The target is an SCP-2 sterol transfer family protein from Alphaproteobacteria.

Target sequence: MKELRCILFTDLEVLAAILDRRRKLNEPLPDGQVTGLRLEMSQGTRCTLLIDGGKHSLTIPEAELQAALLAHCMTKKVPLPAEADKSVYLIRGRATLMMTMNFNKSARLVSMVEERADSLPH

Starting binder: GWVRIRADRVPEGALELTITFLEQGSEAGAGERVVRPDPDDPDAVTIEMPWAAPDESEAEIVEAVLDPVRELLNQ

Folding the sequences together gives this model.
Amino acid sequence: MKELRCILFTDLEVLAAILDRRRKLNEPLPDGQVTGLRLEMSQGTRCTLLIDGGKHSLTIPEAELQAALLAHCMTKKVPLPAEADKSVYLIRGRATLMMTMNFNKSARLVSMVEERADSLPH
Amino acid sequence: GWVRIRADRVPEGALELTITFLEQGSEAGAGERVVRPDPDDPDAVTIEMPWAAPDESEAEIVEAVLDPVRELLNQ
């Protein structure tokens, strides 16, 4: 093992990434205002958007979350190694894109459950 | 061993970390971590410190290095 790279995103960046990708795919969110964001890592990393104070919610599965974060990095011209394994973790309350190249097997055993406050900061 | 952590604050608040594992560190940092500006980017910092947890998972490694990074970046 030689190098480990990761990017820790703010909640606002996660939301922007999800919205940008959905807009480009012509699959916008339902009507309403996103008022909160919850991140979970019980079986994969998921993002739940709280709409209109929690009257409605929308769960963004890990595959969509990862794709949104990757697309966000491409738009911001952040280098992404093509051969790296990429996964999304929840670390210290932040969605984290992890990039590893031929990492040792012990690094595949972590399964962490982490939740935090679901209000978006201004 | 030792670890070198490059921390780069990307515009809009994201934090990019590059963590490199070293077998030998600098004697200048003995007993205390060493902080240097990144030679290629003056807005990034590099931290070198002792590391003795060879079997930690990727997530546990990131958790452990975030404490010194947060102290330097006031986060």

All structures here are computer models of the two proteins together, so every outcome is a prediction rather than a measurement.

## Mutant 1: T18I

Thr18, on the binder's second strand, lies against target Glu3 and Arg5. With isoleucine there, the mutant ranks far lower, and the starting design remains the incumbent. The model finds no reliable placement for this binder. Both side chains are beta-branched, so the problem may be the loss of a hydroxyl beside two charged residues.

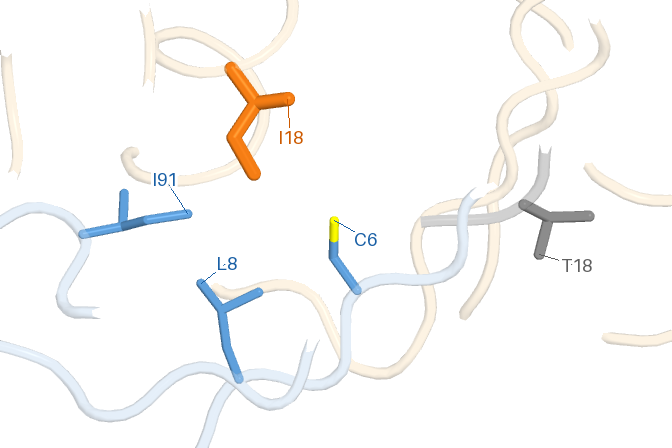
T18I with the old binder overlaid on the new pose, showing the old side chain in gray, the new one in orange and target Cys6, Leu8 and Ile91 in blue. Each close-up shows one of several predicted models, with close polar atoms joined by dashes; the description keeps to bonds found in a majority of the models.

## Mutant 2: E12G/E56A

Both mutations remove a glutamate from a binder loop: Glu12 rests against target Glu13, while Glu56 has no lasting target contact. The pair ranks higher and becomes the incumbent. Gly12 only grazes target Thr10 and Glu13, Ala56 stays out of contact, and binder Glu63 is no longer close to target Glu114. Less repulsion between acidic groups is a plausible reason, though neither mutation can be credited alone.

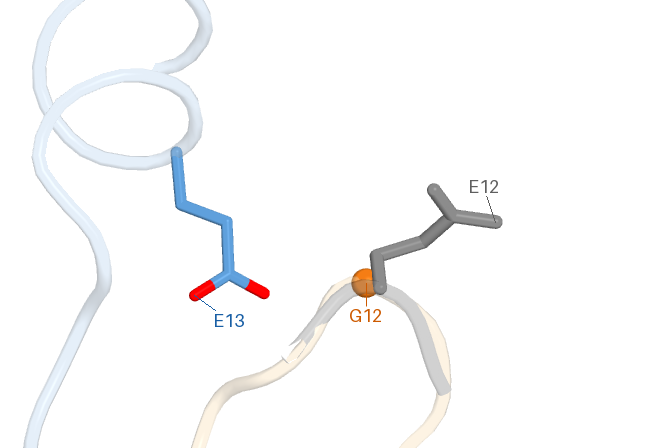
E12G beside target Glu13.

## Mutant 3: L17P

Leu17, in the binder's second strand, shares a backbone hydrogen bond with target Cys6 and nestles against Cys6 and Leu8. Proline ranks far lower. No trustworthy complex emerges, probably because proline lacks an amide hydrogen and distorts the strand that pairs with the target.

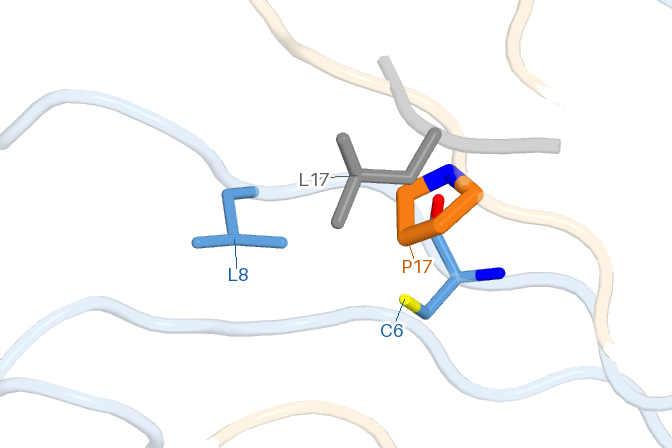
L17P with target Cys6 and Leu8.

## Mutant 4: A14K/E58I

Ala14, on the binder's second strand, touches target Phe9 and hydrogen-bonds through its backbone to Glu13. Glu58, in the binder's helix, meets target Leu4, Met98 and Thr100 and hydrogen-bonds to Tyr89. This combination ranks lower than the incumbent.

Lys14 reaches target Ile7 and Phe9, forms a salt bridge with Glu13 and hydrogen-bonds to His72, while Ile58 contacts target Leu4, Met98 and Phe103. Binder Glu63 also gains contact with target Arg92. However, binder Glu16 loses its salt bridge to target Arg5, and the Leu17 and Val62 side chains come off target Cys6. Those losses may outweigh the gains, and either mutation could be responsible.

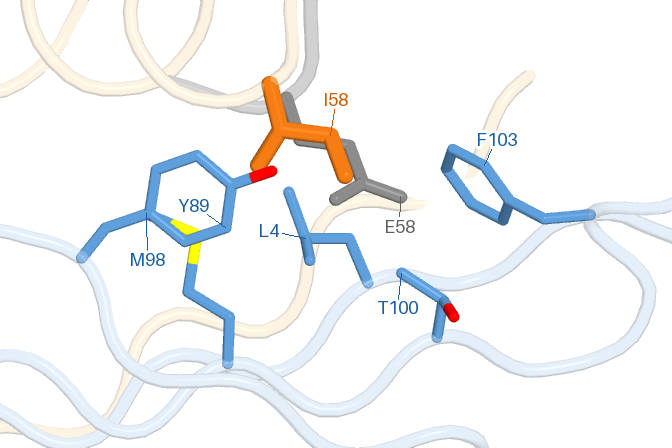
E58I among target Leu4, Tyr89, Met98, Thr100 and Phe103.

## Mutant 5: R70W

Arg70 in the binder's helix puts a positive charge near target Arg92. Tryptophan leaves the ranking about unchanged and is not kept. It only brushes target Arg92 and Arg94, and removing the charge brings no evident benefit, suggesting that the repulsion costs little.

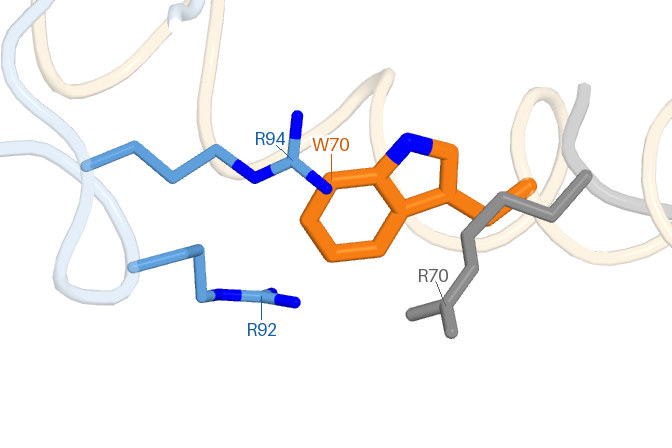
R70W near target Arg92 and Arg94.

## Mutant 6: L17Y/R70K

These mutations replace binder Leu17, which sits against target Cys6 and Leu8, and binder Arg70, near target Arg92. The mutant ranks far lower, with no dependable pose to inspect. Lysine preserves the charge at a position that tolerates tryptophan, so suspicion falls on the bulky, more polar tyrosine at a hydrophobic site, although the pair does not isolate it.

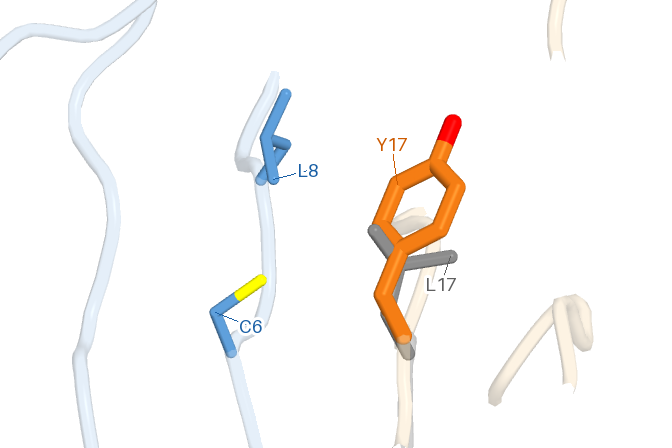
L17Y with target Cys6 and Leu8.

## Mutant 7: V62R

From the binder's helix, Val62 contacts target Cys6, Ile91 and Met98. Arginine sends the design far lower in the ranking. Its docking is too uncertain to interpret, but a long, charged side chain is presumably hard to bury in this nonpolar patch.

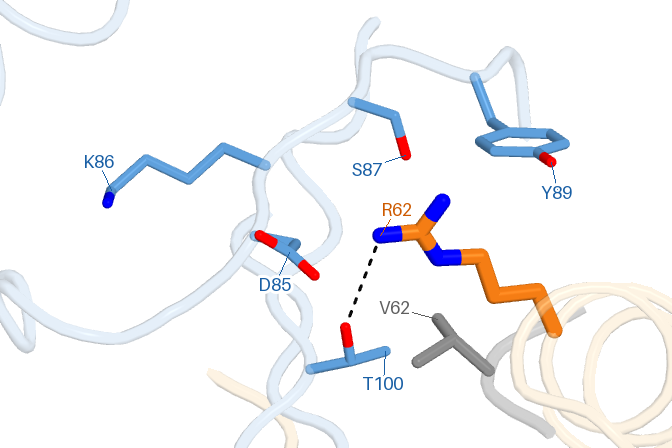
V62R with the old binder overlaid on the new pose, alongside target Asp85, Lys86, Ser87, Tyr89 and Thr100.

## Mutant 8: E58P

Binder Glu58 lies against target Leu4, Met98 and Thr100 and hydrogen-bonds to Tyr89. The proline mutant ranks higher and takes over as incumbent. Pro58 sits on target Met98, Thr100 and Phe103. Binder Ile61 now reaches target Phe103, Val62 reaches target Leu4, and the backbone of binder Pro54 bonds to target Lys2, though Leu17 loses target Leu8.

Proline often suits the start of a helix, and its compact ring may help this one settle onto the target. Hydrophobicity alone is a less convincing explanation, since isoleucine here ranks lower, albeit in company with A14K.

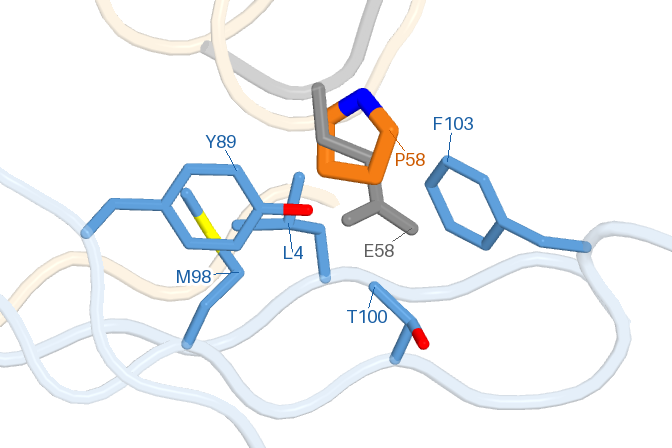
E58P among target Leu4, Tyr89, Met98, Thr100 and Phe103.

## Mutant 9: R70W

In the new incumbent, binder Arg70 is near both Arg92 and Arg94 of the target. Tryptophan again ranks about level, so arginine stays. The ring makes only glancing contact with those arginines, and binder Leu15 picks up packing against target Leu8, apparently too little to matter.

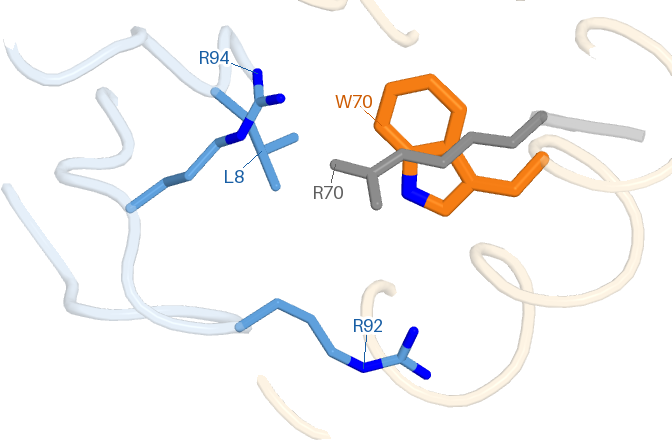
R70W with target Leu8, Arg92 and Arg94.

## Mutant 10: V10L

Val10, on the binder's first strand, has no consistent contact with the target. Leucine ranks higher and is carried forward. It just reaches target Ile7, which hardly explains the gain. Better packing within the binder is one possibility.

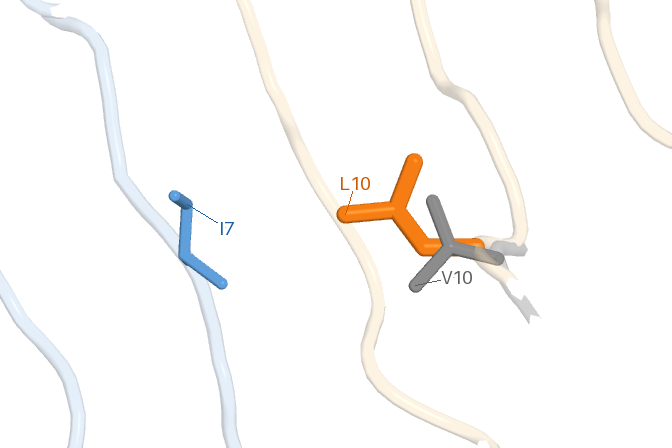
V10L near target Ile7.

## Mutant 11: G25P

Gly25 occupies a binder loop that does not engage the target at this point. The ranking holds about steady with proline, and the incumbent stands. Pro25 makes no lasting contact either, so any stiffening of the loop seems unimportant.

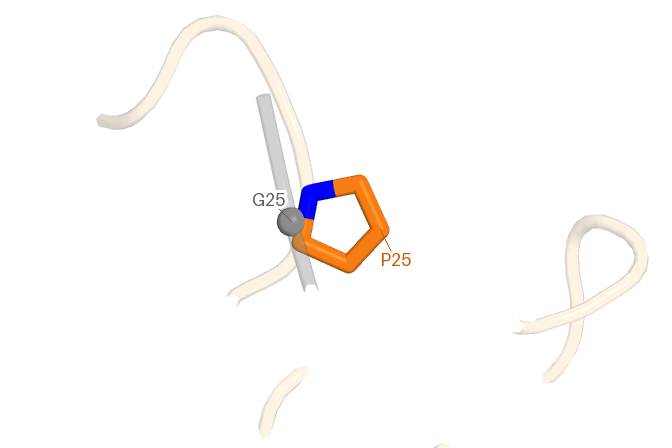
G25P, with no target residue close enough to draw.

## Mutant 12: L72A

Leu72, near the end of the binder's helix, has no regular partner on the target. Trimming it to alanine ranks higher, giving a new incumbent. Ala72 has no partner either, and the contacts do not explain the improvement.

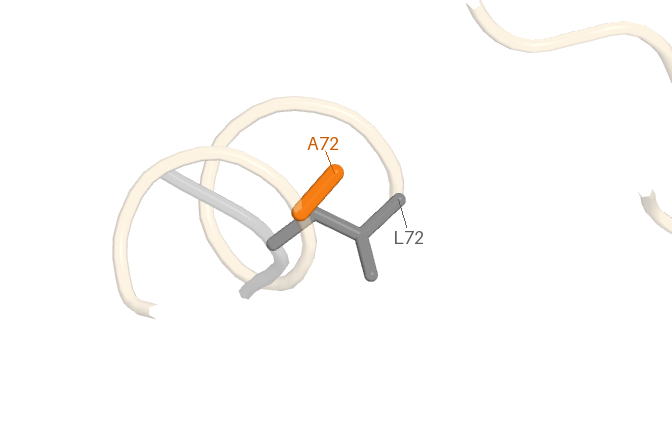
L72A, with no target residue near enough to show.

## Mutant 13: L17F

Binder Leu17 now meets target Cys6 through both backbone and side chain. Phenylalanine ranks lower. It keeps those interactions and adds target Leu8, but backbone hydrogen bonds disappear from binder Ala14 to target Glu13 and from binder Glu63 to target Arg92. The larger ring may wedge the surfaces apart, which would also fit the tyrosine result.

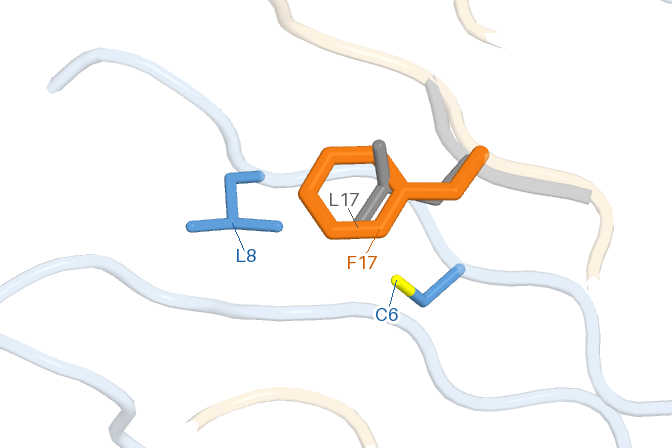
L17F with target Cys6 and Leu8.

## Mutant 14: E63D

Glu63 in the binder's helix touches target Ile91 and holds Arg92 with a salt bridge and a backbone hydrogen bond. Aspartate ranks about the same and is not adopted. It gives up Ile91 but retains both links to Arg92, which suggests that glutamate's extra length is dispensable.

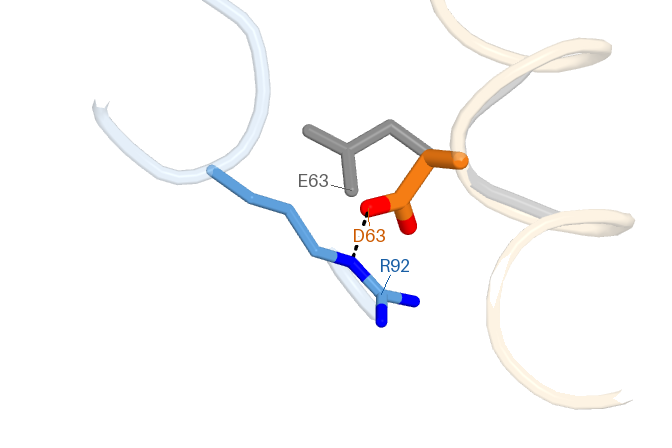
E63D beside target Arg92, with the old binder overlaid on the new pose.

## Mutant 15: S57V

Ser57, in the loop before the binder's helix, has no persistent target contact in the incumbent. Valine produces a near tie, so serine remains. Val57 also finds no steady partner, and a new contact between binder Pro58 and target Leu4 seems to add little.

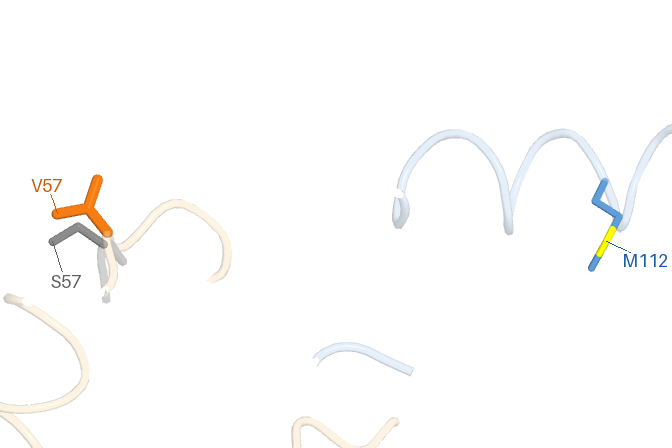
S57V with target Met112.

## Mutant 16: D43N/I61T

Binder Asp43 is a loop residue outside the interface, while Ile61 in the helix leans on target Leu4 and Phe103. The double mutant ranks on a par with the incumbent and is set aside. Asn43 remains out of contact, and Thr61 keeps Leu4 but loses Phe103. Position 61 appears to accept a smaller side chain, unless the two mutations offset each other.

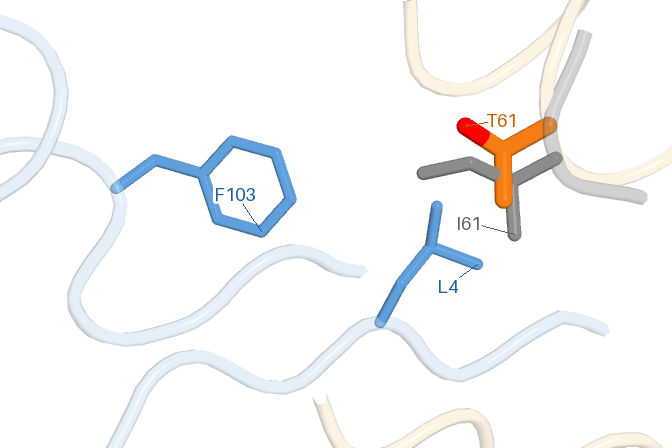
I61T with target Leu4 and Phe103.

## The resulting design and the target's preferences

The best design overall is mutant 12, which carries V10L/E12G/E56A/E58P/L72A. It ranks far higher than the start, and its interface is predicted with confidence.

Final binder: GWVRIRADRLPGGALELTITFLEQGSEAGAGERVVRPDPDDPDAVTIEMPWAAPDASPAEIVEAVLDPVREALNQ

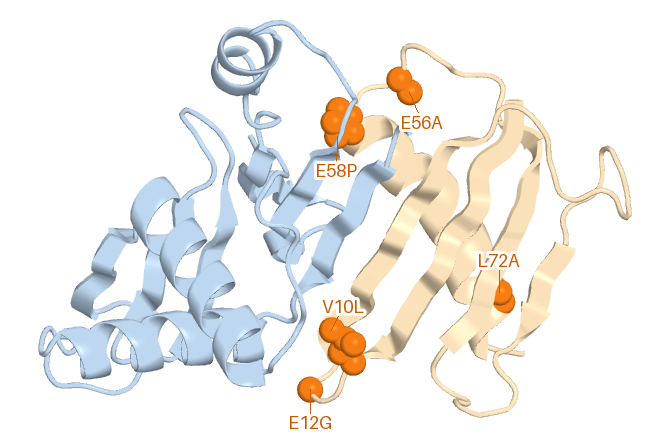
The whole final complex, with the target in pale blue, the binder in pale orange and side chains that differ from the start as orange spheres.

The predictions favor a binder that pairs with the target's N-terminal strand, with backbone hydrogen bonds from binder Leu15, Leu17, Ile19 and Phe21 to target Leu8, Cys6, Leu4 and Lys2, respectively. Position 17 does best with leucine, and position 18 prefers polar threonine to isoleucine. Alongside them, binder Ala14 fits against target Phe9, and binder Glu16 pairs with target Arg5.

On the helix, the models favor compact nonpolar residues: Pro58 against target Met98, Thr100 and Phe103, and Val62 against target Leu4, Cys6, Ile91 and Met98. Binder Leu66 covers target Leu8, while acids at 63 and 67 meet target Arg92, with either glutamate or aspartate serving at 63. Binder positions 25, 57 and 70 tolerate the single substitutions tried.

For predicted binding, avoid proline or an aromatic ring at 17, a large charged residue at 62, and possibly an acid next to target Glu13. Judge any added contact against what it displaces, since a larger side chain can touch more of the target while the design ranks lower.